User: The target is a DUF302 domain-containing protein from Sulfurospirillum.

Target sequence: MKKIIIFLLFPFFLTAANMNKNGIVTKESIFDIEKTINYITQEAYESGFTDFEIIDHKKNYLENNHKNINEVRLILFKKYTICSRLLDSDPAVGLDLPLRVLVYQGKDDKIYIKYRDPKFLKNIYNVGNYKETDIMSKKLDNITSFKN

Starting antibody Fv: VH: QVQLTESGPGLVAPSQSLSITCTVSGFSLKFMDVHWVRQPPGKGLEWLVVITLSGDKYYNSALKSRLSISKDNSKSQVFLKMNSLQTDDTAMYYCARGNYIDYWGQGTTLTVSS VL: DIELTQSPATLSVTPGDSVSLSCRASQSVSPFLHWYQQKSHESPRLLIKYASRLASGIPSRFSGSGSGTDFTLSINSVETEDFGMYFCQQNDDYPYTFGGGTKLEIK

Reply: All structures and outcomes here come from computational prediction, so real binding may differ.

User: Numbering each chain sequentially, the first round puts alanine in place of VH Ser54, aspartate in place of VH Gly98 and glutamate in place of VH Asp102. Does that reduce predicted affinity?

Reply: Yes, sharply, and no reliable binding pose emerges. VH Ser54 originally hydrogen-bonds to target Glu34, and VH Asp102 to target Gln42, close to the like-charged Glu46. VH Gly98 grazes target Asn38 and Gln42, so aspartate may not fit, though no single mutation can be blamed. The starting design remains the template for further mutations.

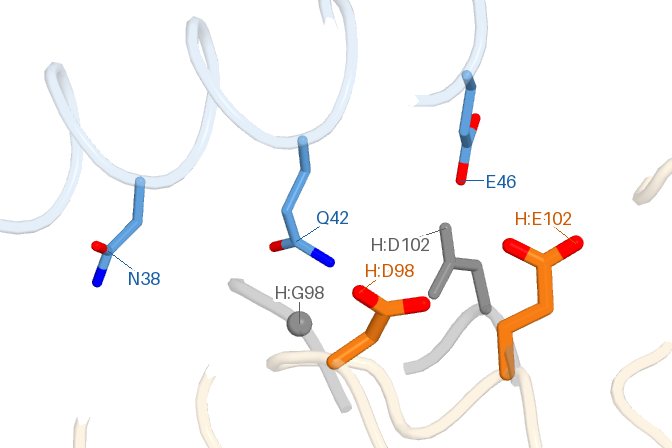
Aspartate at VH 98 and glutamate at VH 102 with target Asn38, Gln42 and Glu46; old side chains are gray, new ones orange and target residues blue. In every panel, a dashed line is a polar contact in that particular model; the text counts only contacts that most of the models share.

User: With isoleucine in place of VH Phe31, threonine in place of VH Ser54 and tyrosine in place of VL Phe32, is the variant predicted to bind better?

Reply: No, it is predicted to be far worse. VH Phe31 lies against target Thr41, Phe52, Glu53 and Ile54, whereas the smaller isoleucine meets Tyr45 and Phe52. Threonine loses the bond to target Glu34. Tyrosine still touches target Phe31 and adds Lys35.

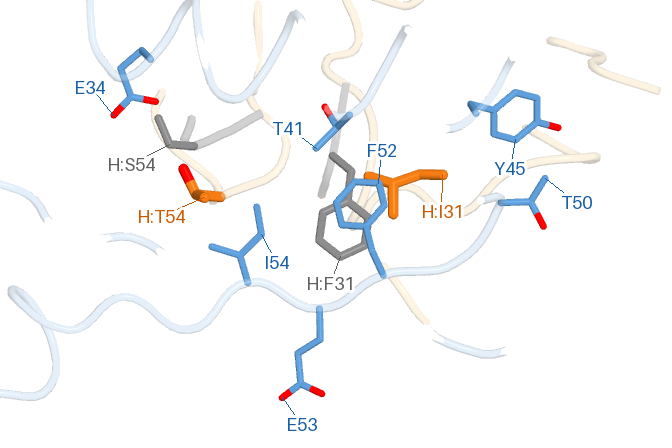
Isoleucine at VH 31 and threonine at VH 54 with target Glu34, Thr41, Tyr45 and Phe52.

User: Can you tell me whether lysine in place of VL Asp93 improves or worsens binding?

Reply: It improves predicted binding and joins the template. The aspartate has no lasting target contact, and lysine only brushes target Lys35, so contacts don't explain the gain. The target's acidic residues might favor a less negative binder.

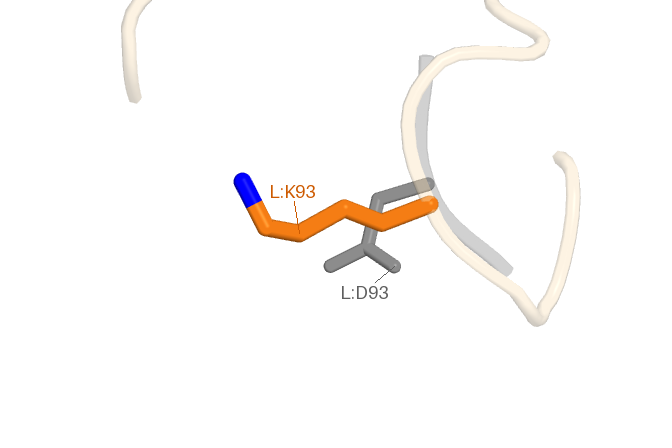
Lysine in place of VL Asp93, with no target residue near enough to draw.

User: Do leucine in place of VH Met32, lysine in place of VH Leu53 and glutamine in place of VL Arg53 reduce affinity?

Reply: Yes, predicted affinity falls. Leucine keeps methionine's contacts with target Gln42 and Tyr45. Lysine trades contact with target Ile37 and Asn38 for a hydrogen bond to Asn38. Glutamine bonds to the backbone of target Lys147, giving up arginine's bond to Tyr39 and contact with Asn148.

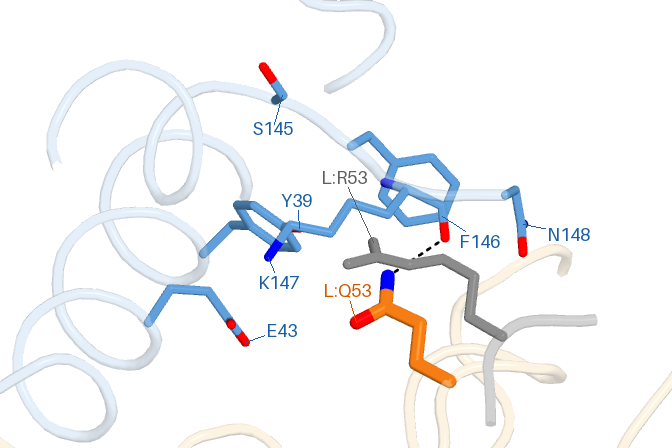
Glutamine at VL 53 with target Tyr39, Lys147 and Asn148.

User: Is the variant with only glutamine in place of VL Arg53 predicted to be better?

Reply: No, it is predicted to be worse. The shorter, neutral side chain again exchanges target Tyr39 for the Lys147 backbone, and across the interface VH Phe31 loses target Thr41. Arginine's reach may help hold this arrangement together.

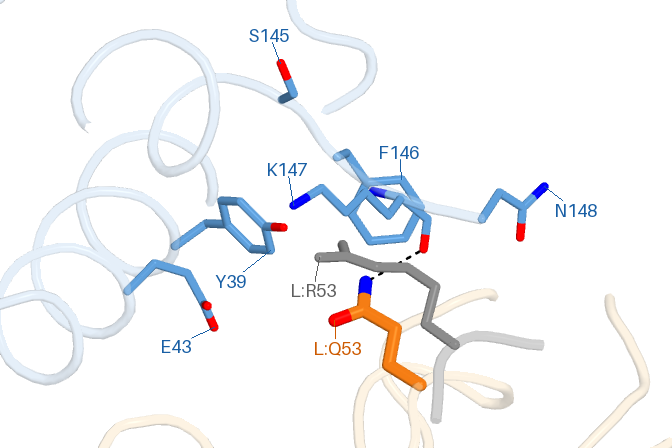
Glutamine in place of VL Arg53 with target Tyr39, Glu43 and Lys147.

User: How about leucine in place of VH Phe31, serine in place of VL Arg53 and phenylalanine in place of VL Leu54: better or worse?

Reply: Much worse, by prediction. The binder moves, and the new leucine meets target Tyr45, Asp51 and Phe52 without the backbone bond to Thr41. Serine, like glutamine, swaps target Tyr39 for the Lys147 backbone. Neither residue at VL 54 engages the target consistently.

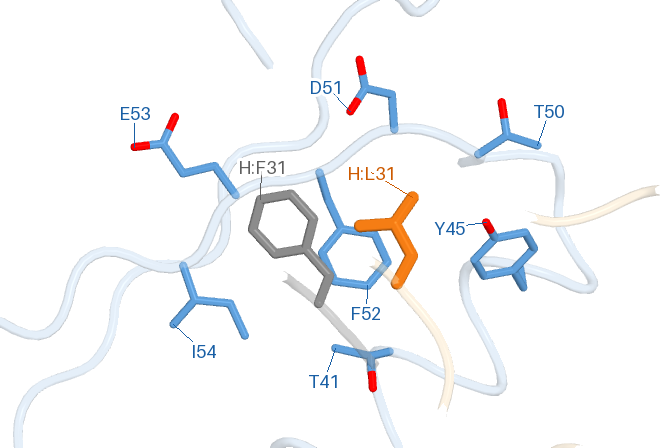
Leucine at VH 31 with target Thr41, Tyr45, Asp51 and Phe52.

User: Do phenylalanine in place of VH Met32, serine in place of VH Asp33 and glutamine in place of VL Arg53 reduce affinity?

Reply: Yes, they are expected to. Phenylalanine retains target Gln42 and Tyr45, but serine loses aspartate's contact and backbone bond with target Asn38, and glutamine again misses Tyr39. The binder resettles, and VH Phe27 and Ser28 let go of target Tyr45.

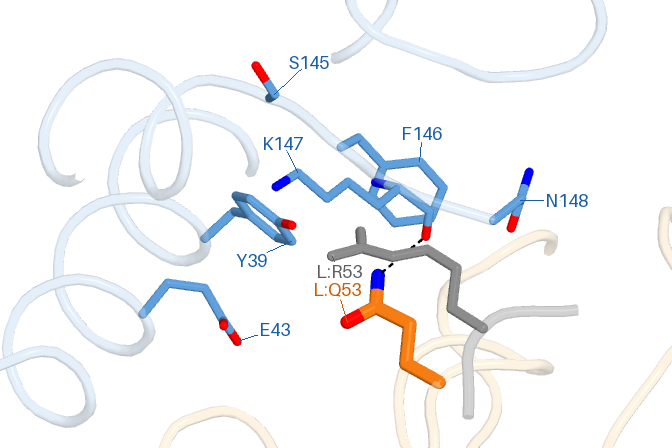
Glutamine at VL 53 with target Tyr39, Phe146 and Lys147.

User: Is glycine in place of VH Asp33 predicted to make a better binder?

Reply: No, a worse one is predicted. The contact and backbone bond with target Asn38 disappear, and VH Phe31 slides from target Thr41 toward Tyr45 and Asp51. Lacking a side chain, glycine may leave the loop less well braced.

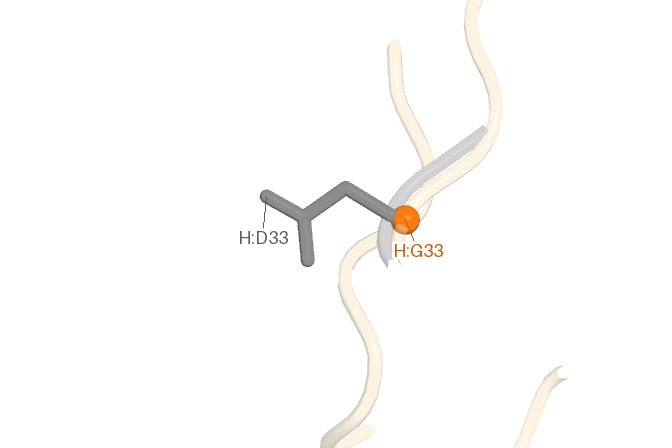
Glycine in place of VH Asp33, with the old binder overlaid on the new pose and no target residue near enough to draw.

User: Can you tell me whether tyrosine in place of VH Ser54, histidine in place of VH Tyr100 and glutamate in place of VL Asp92 improve or worsen binding?

Reply: They worsen it in the model, and the binder changes position. The new tyrosine loses target Glu34 and only skims Ile54. Histidine keeps target Gln42 but exchanges Tyr39 and the Glu43 hydrogen bond for a bond to Glu46. Glutamate adds a salt bridge to the existing backbone bond with target Lys35, which evidently isn't enough.

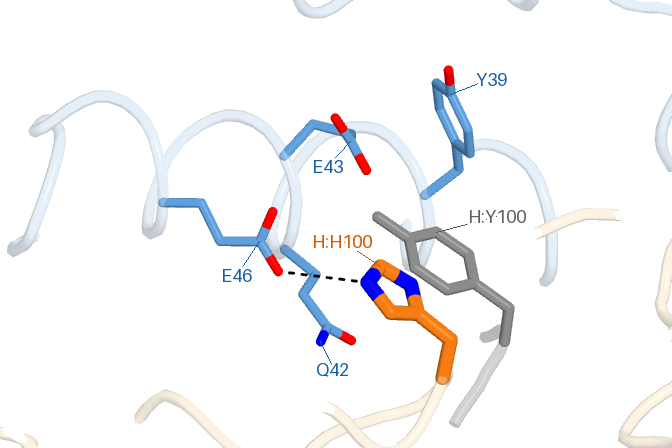
Histidine at VH 100 with target Tyr39, Gln42, Glu43 and Glu46.

User: Does leucine in place of VH Met32 alone reduce affinity?

Reply: No, predicted affinity stays about level, and the template keeps methionine. Both are hydrophobic, similar in size, and rest against target Gln42 and Tyr45.

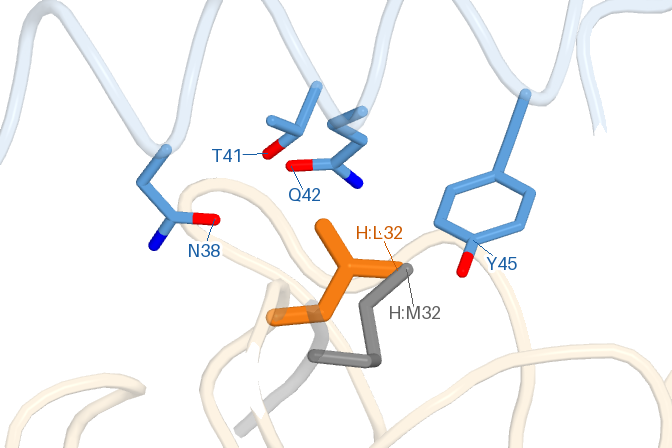
Leucine at VH 32 with target Gln42 and Tyr45.

User: With asparagine in place of VH Asp102, isoleucine in place of VL Val29 and glutamine in place of VL Arg53, is the variant predicted to be better?

Reply: Yes, it is predicted to be better, and all three enter the template. Aspartate bonds to target Gln42, whereas asparagine bonds to Glu46, plausibly because a neutral amide can approach an acid without repulsion. Glutamine now keeps the bond to target Tyr39, and VL 29 still has no stable contact.

The binder also moves, bringing VH Phe31 against target Tyr45 and Asp51, although weaker variants do that too. Since glutamine alone is unfavorable, its partners probably matter, but neither is tested separately.

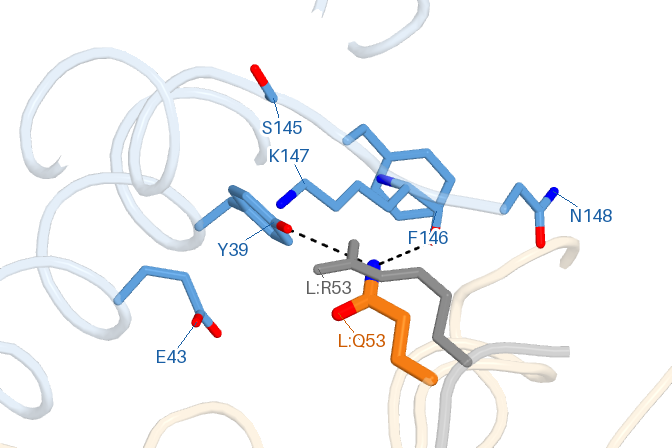
Glutamine at VL 53 with target Tyr39, Glu43 and Asn148.

User: Do leucine in place of VH Phe31, phenylalanine in place of VH Met32 and glutamine in place of VL Phe32 improve or worsen binding?

Reply: They greatly worsen predicted binding. Leucine keeps target Phe52 but loses Tyr45 and Asp51, while glutamine keeps target Phe31 but loses Lys35. The new phenylalanine adds target Phe52, yet VH Phe27 and Ser28 leave target Tyr45, perhaps because extra bulk rearranges their loop.

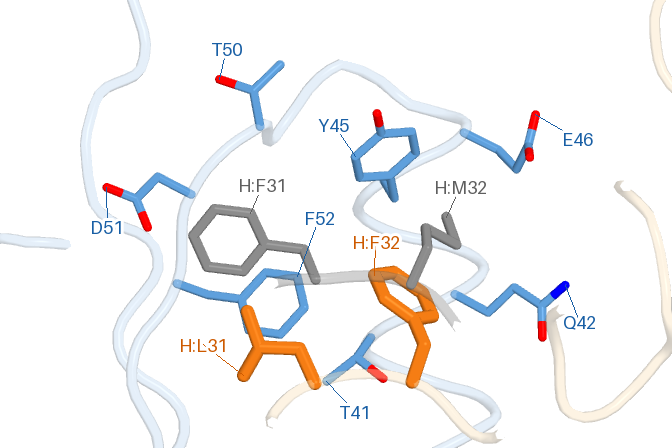
Leucine at VH 31 and phenylalanine at VH 32 with target Gln42, Tyr45, Asp51 and Phe52.

User: Do phenylalanine in place of VH Met32, aspartate in place of VH Asn102 and glycine in place of VL Pro31 reduce affinity?

Reply: Yes, predicted affinity drops steeply, and the model cannot place the binder with confidence. Any of them could contribute: phenylalanine may crowd target Gln42 and Tyr45, aspartate may repel Glu46, and glycine removes the ring that touches target Phe31 and Phe146.

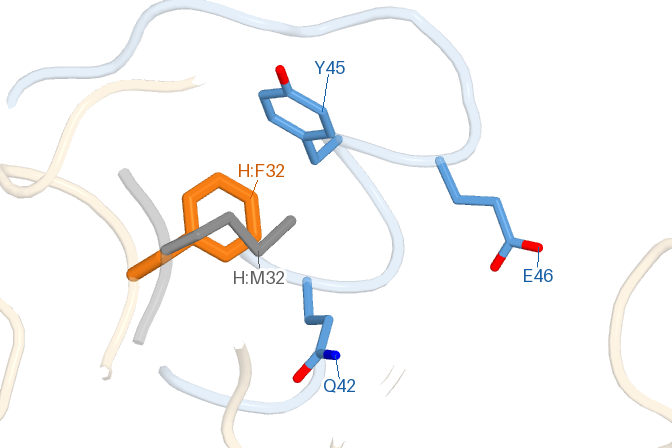
Phenylalanine at VH 32 with target Gln42, Tyr45 and Glu46.

User: Is the variant with histidine in place of VH Phe27 predicted to be better?

Reply: No, it is predicted to be worse. Histidine still touches target Tyr45 and gains hydrogen bonds to Thr50 and Asp51. However, VH Ser28 loses its backbone bond to target Tyr45, and VH Met32 loses target Gln42 and Tyr45. The new polar bonds seem to come at the cost of the loop's fit.

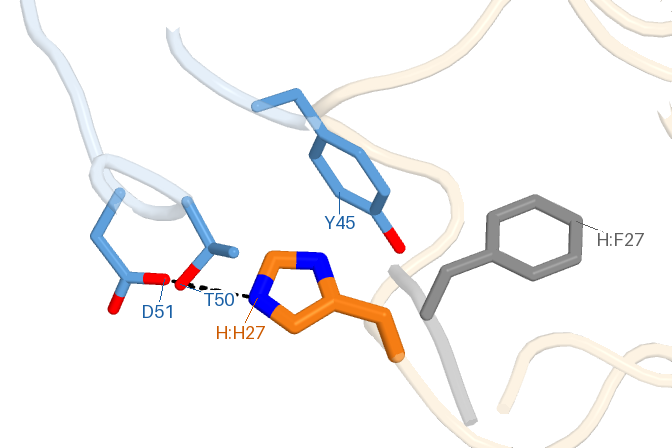
Histidine at VH 27 with target Tyr45, Thr50 and Asp51.

User: Can you tell me whether tryptophan in place of VH Tyr100, phenylalanine in place of VL Pro31 and glutamate in place of VL Asp92 improve or worsen binding?

Reply: They are predicted to worsen it considerably, with the binder repositioned. Tryptophan gains target Tyr39 but loses the hydrogen bond to Glu43. Phenylalanine meets target Ile30 instead of Phe31 and Phe146. Glutamate keeps the backbone bond to target Lys35 but drops the salt bridge that aspartate makes in this template.

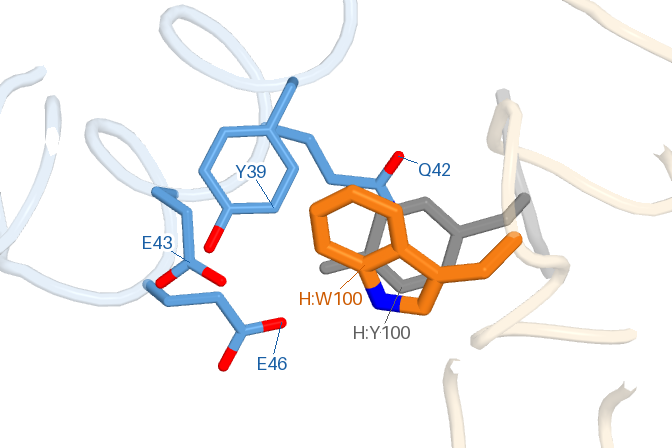
Tryptophan at VH 100 with target Tyr39, Gln42 and Glu43.

User: Do valine in place of VH Phe31, phenylalanine in place of VH Tyr100 and glutamate in place of VL Asp92 reduce affinity?

Reply: Yes, a large drop is predicted. Valine keeps target Tyr45 and Phe52 but swaps Asp51 for Ile54. Phenylalanine lacks tyrosine's hydroxyl and loses target Glu43, and glutamate again forgoes the Lys35 salt bridge. VL Gln53 also releases target Tyr39.

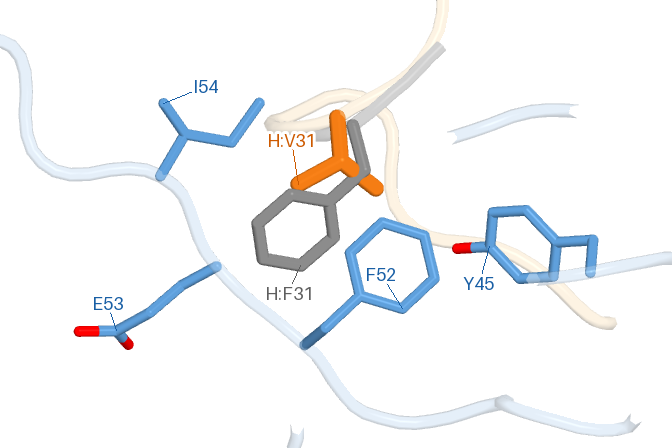
Valine at VH 31 with target Tyr45, Phe52 and Ile54, the old binder overlaid on the new pose.

User: On this template, is leucine in place of VH Met32 predicted to be better?

Reply: No, it is predicted to be comparable, so methionine stays. Leucine again preserves the contacts with target Gln42 and Tyr45. The bond from VL Gln53 to target Tyr39 lapses at no evident cost, suggesting it is not essential.

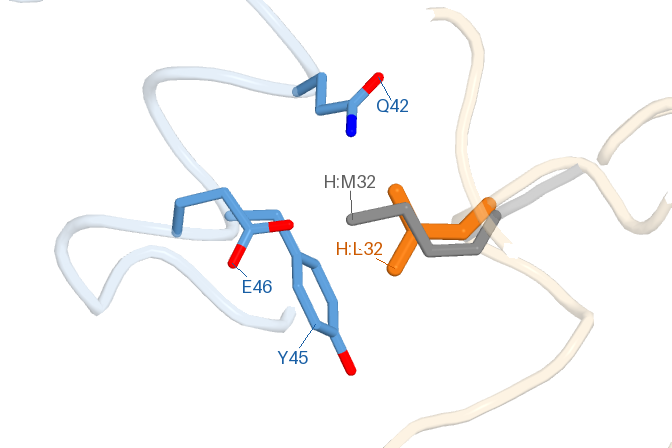
Leucine at VH 32 with target Gln42, Tyr45 and Glu46.

User: Which design is best overall, and what does this target want?

Reply: The best carries VH Asn102 and VL Ile29, Gln53 and Lys93. It is predicted to bind far better than the start, with a confidently modelled interface.

Its sequence: VH: QVQLTESGPGLVAPSQSLSITCTVSGFSLKFMDVHWVRQPPGKGLEWLVVITLSGDKYYNSALKSRLSISKDNSKSQVFLKMNSLQTDDTAMYYCARGNYINYWGQGTTLTVSS VL: DIELTQSPATLSVTPGDSVSLSCRASQSISPFLHWYQQKSHESPRLLIKYASQLASGIPSRFSGSGSGTDFTLSINSVETEDFGMYFCQQNDKYPYTFGGGTKLEIK

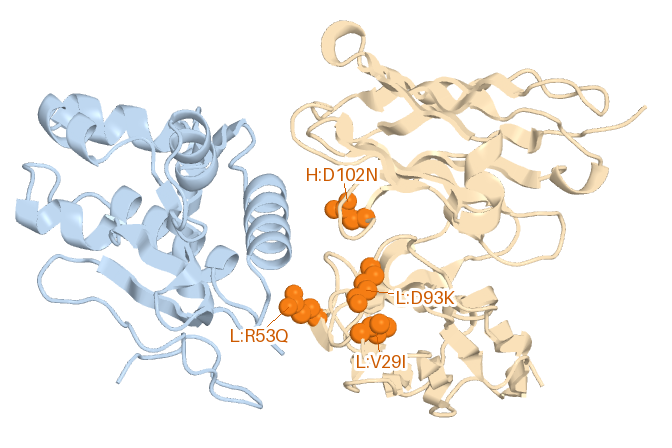
The final complex, with the target pale blue, the binder pale orange and side chains that differ from the start as orange spheres.

The predictions favor hydrophobic cover around target Tyr45 and Phe52, with phenylalanines at VH 27 and 31 and methionine or leucine at VH 32. Target Phe31, Tyr39 and Phe146 meet another group of rings: VL Pro31, Phe32 and Tyr50.

Along the target's helical face, they favor matched polar partners. VH Tyr100 bonds to target Gln42 and Glu43, VL Lys49 pairs with Glu43, and VL Asp92 pairs with Lys35. Target Glu46 takes a positive and a neutral partner, VH Arg97 and Asn102. Lysine at VL 93 helps for reasons the contacts don't show.

The predictions disfavor histidine at VH 27, glycine at VH 33 and glutamine at VL 53 on its own. Smaller aliphatic residues at VH 31, phenylalanine at VH 32, replacements for VH Tyr100 and glutamate at VL 92 also look best avoided, though they appear only in combinations. An added hydrogen bond or salt bridge is no guarantee of better predicted binding when neighboring contacts are lost.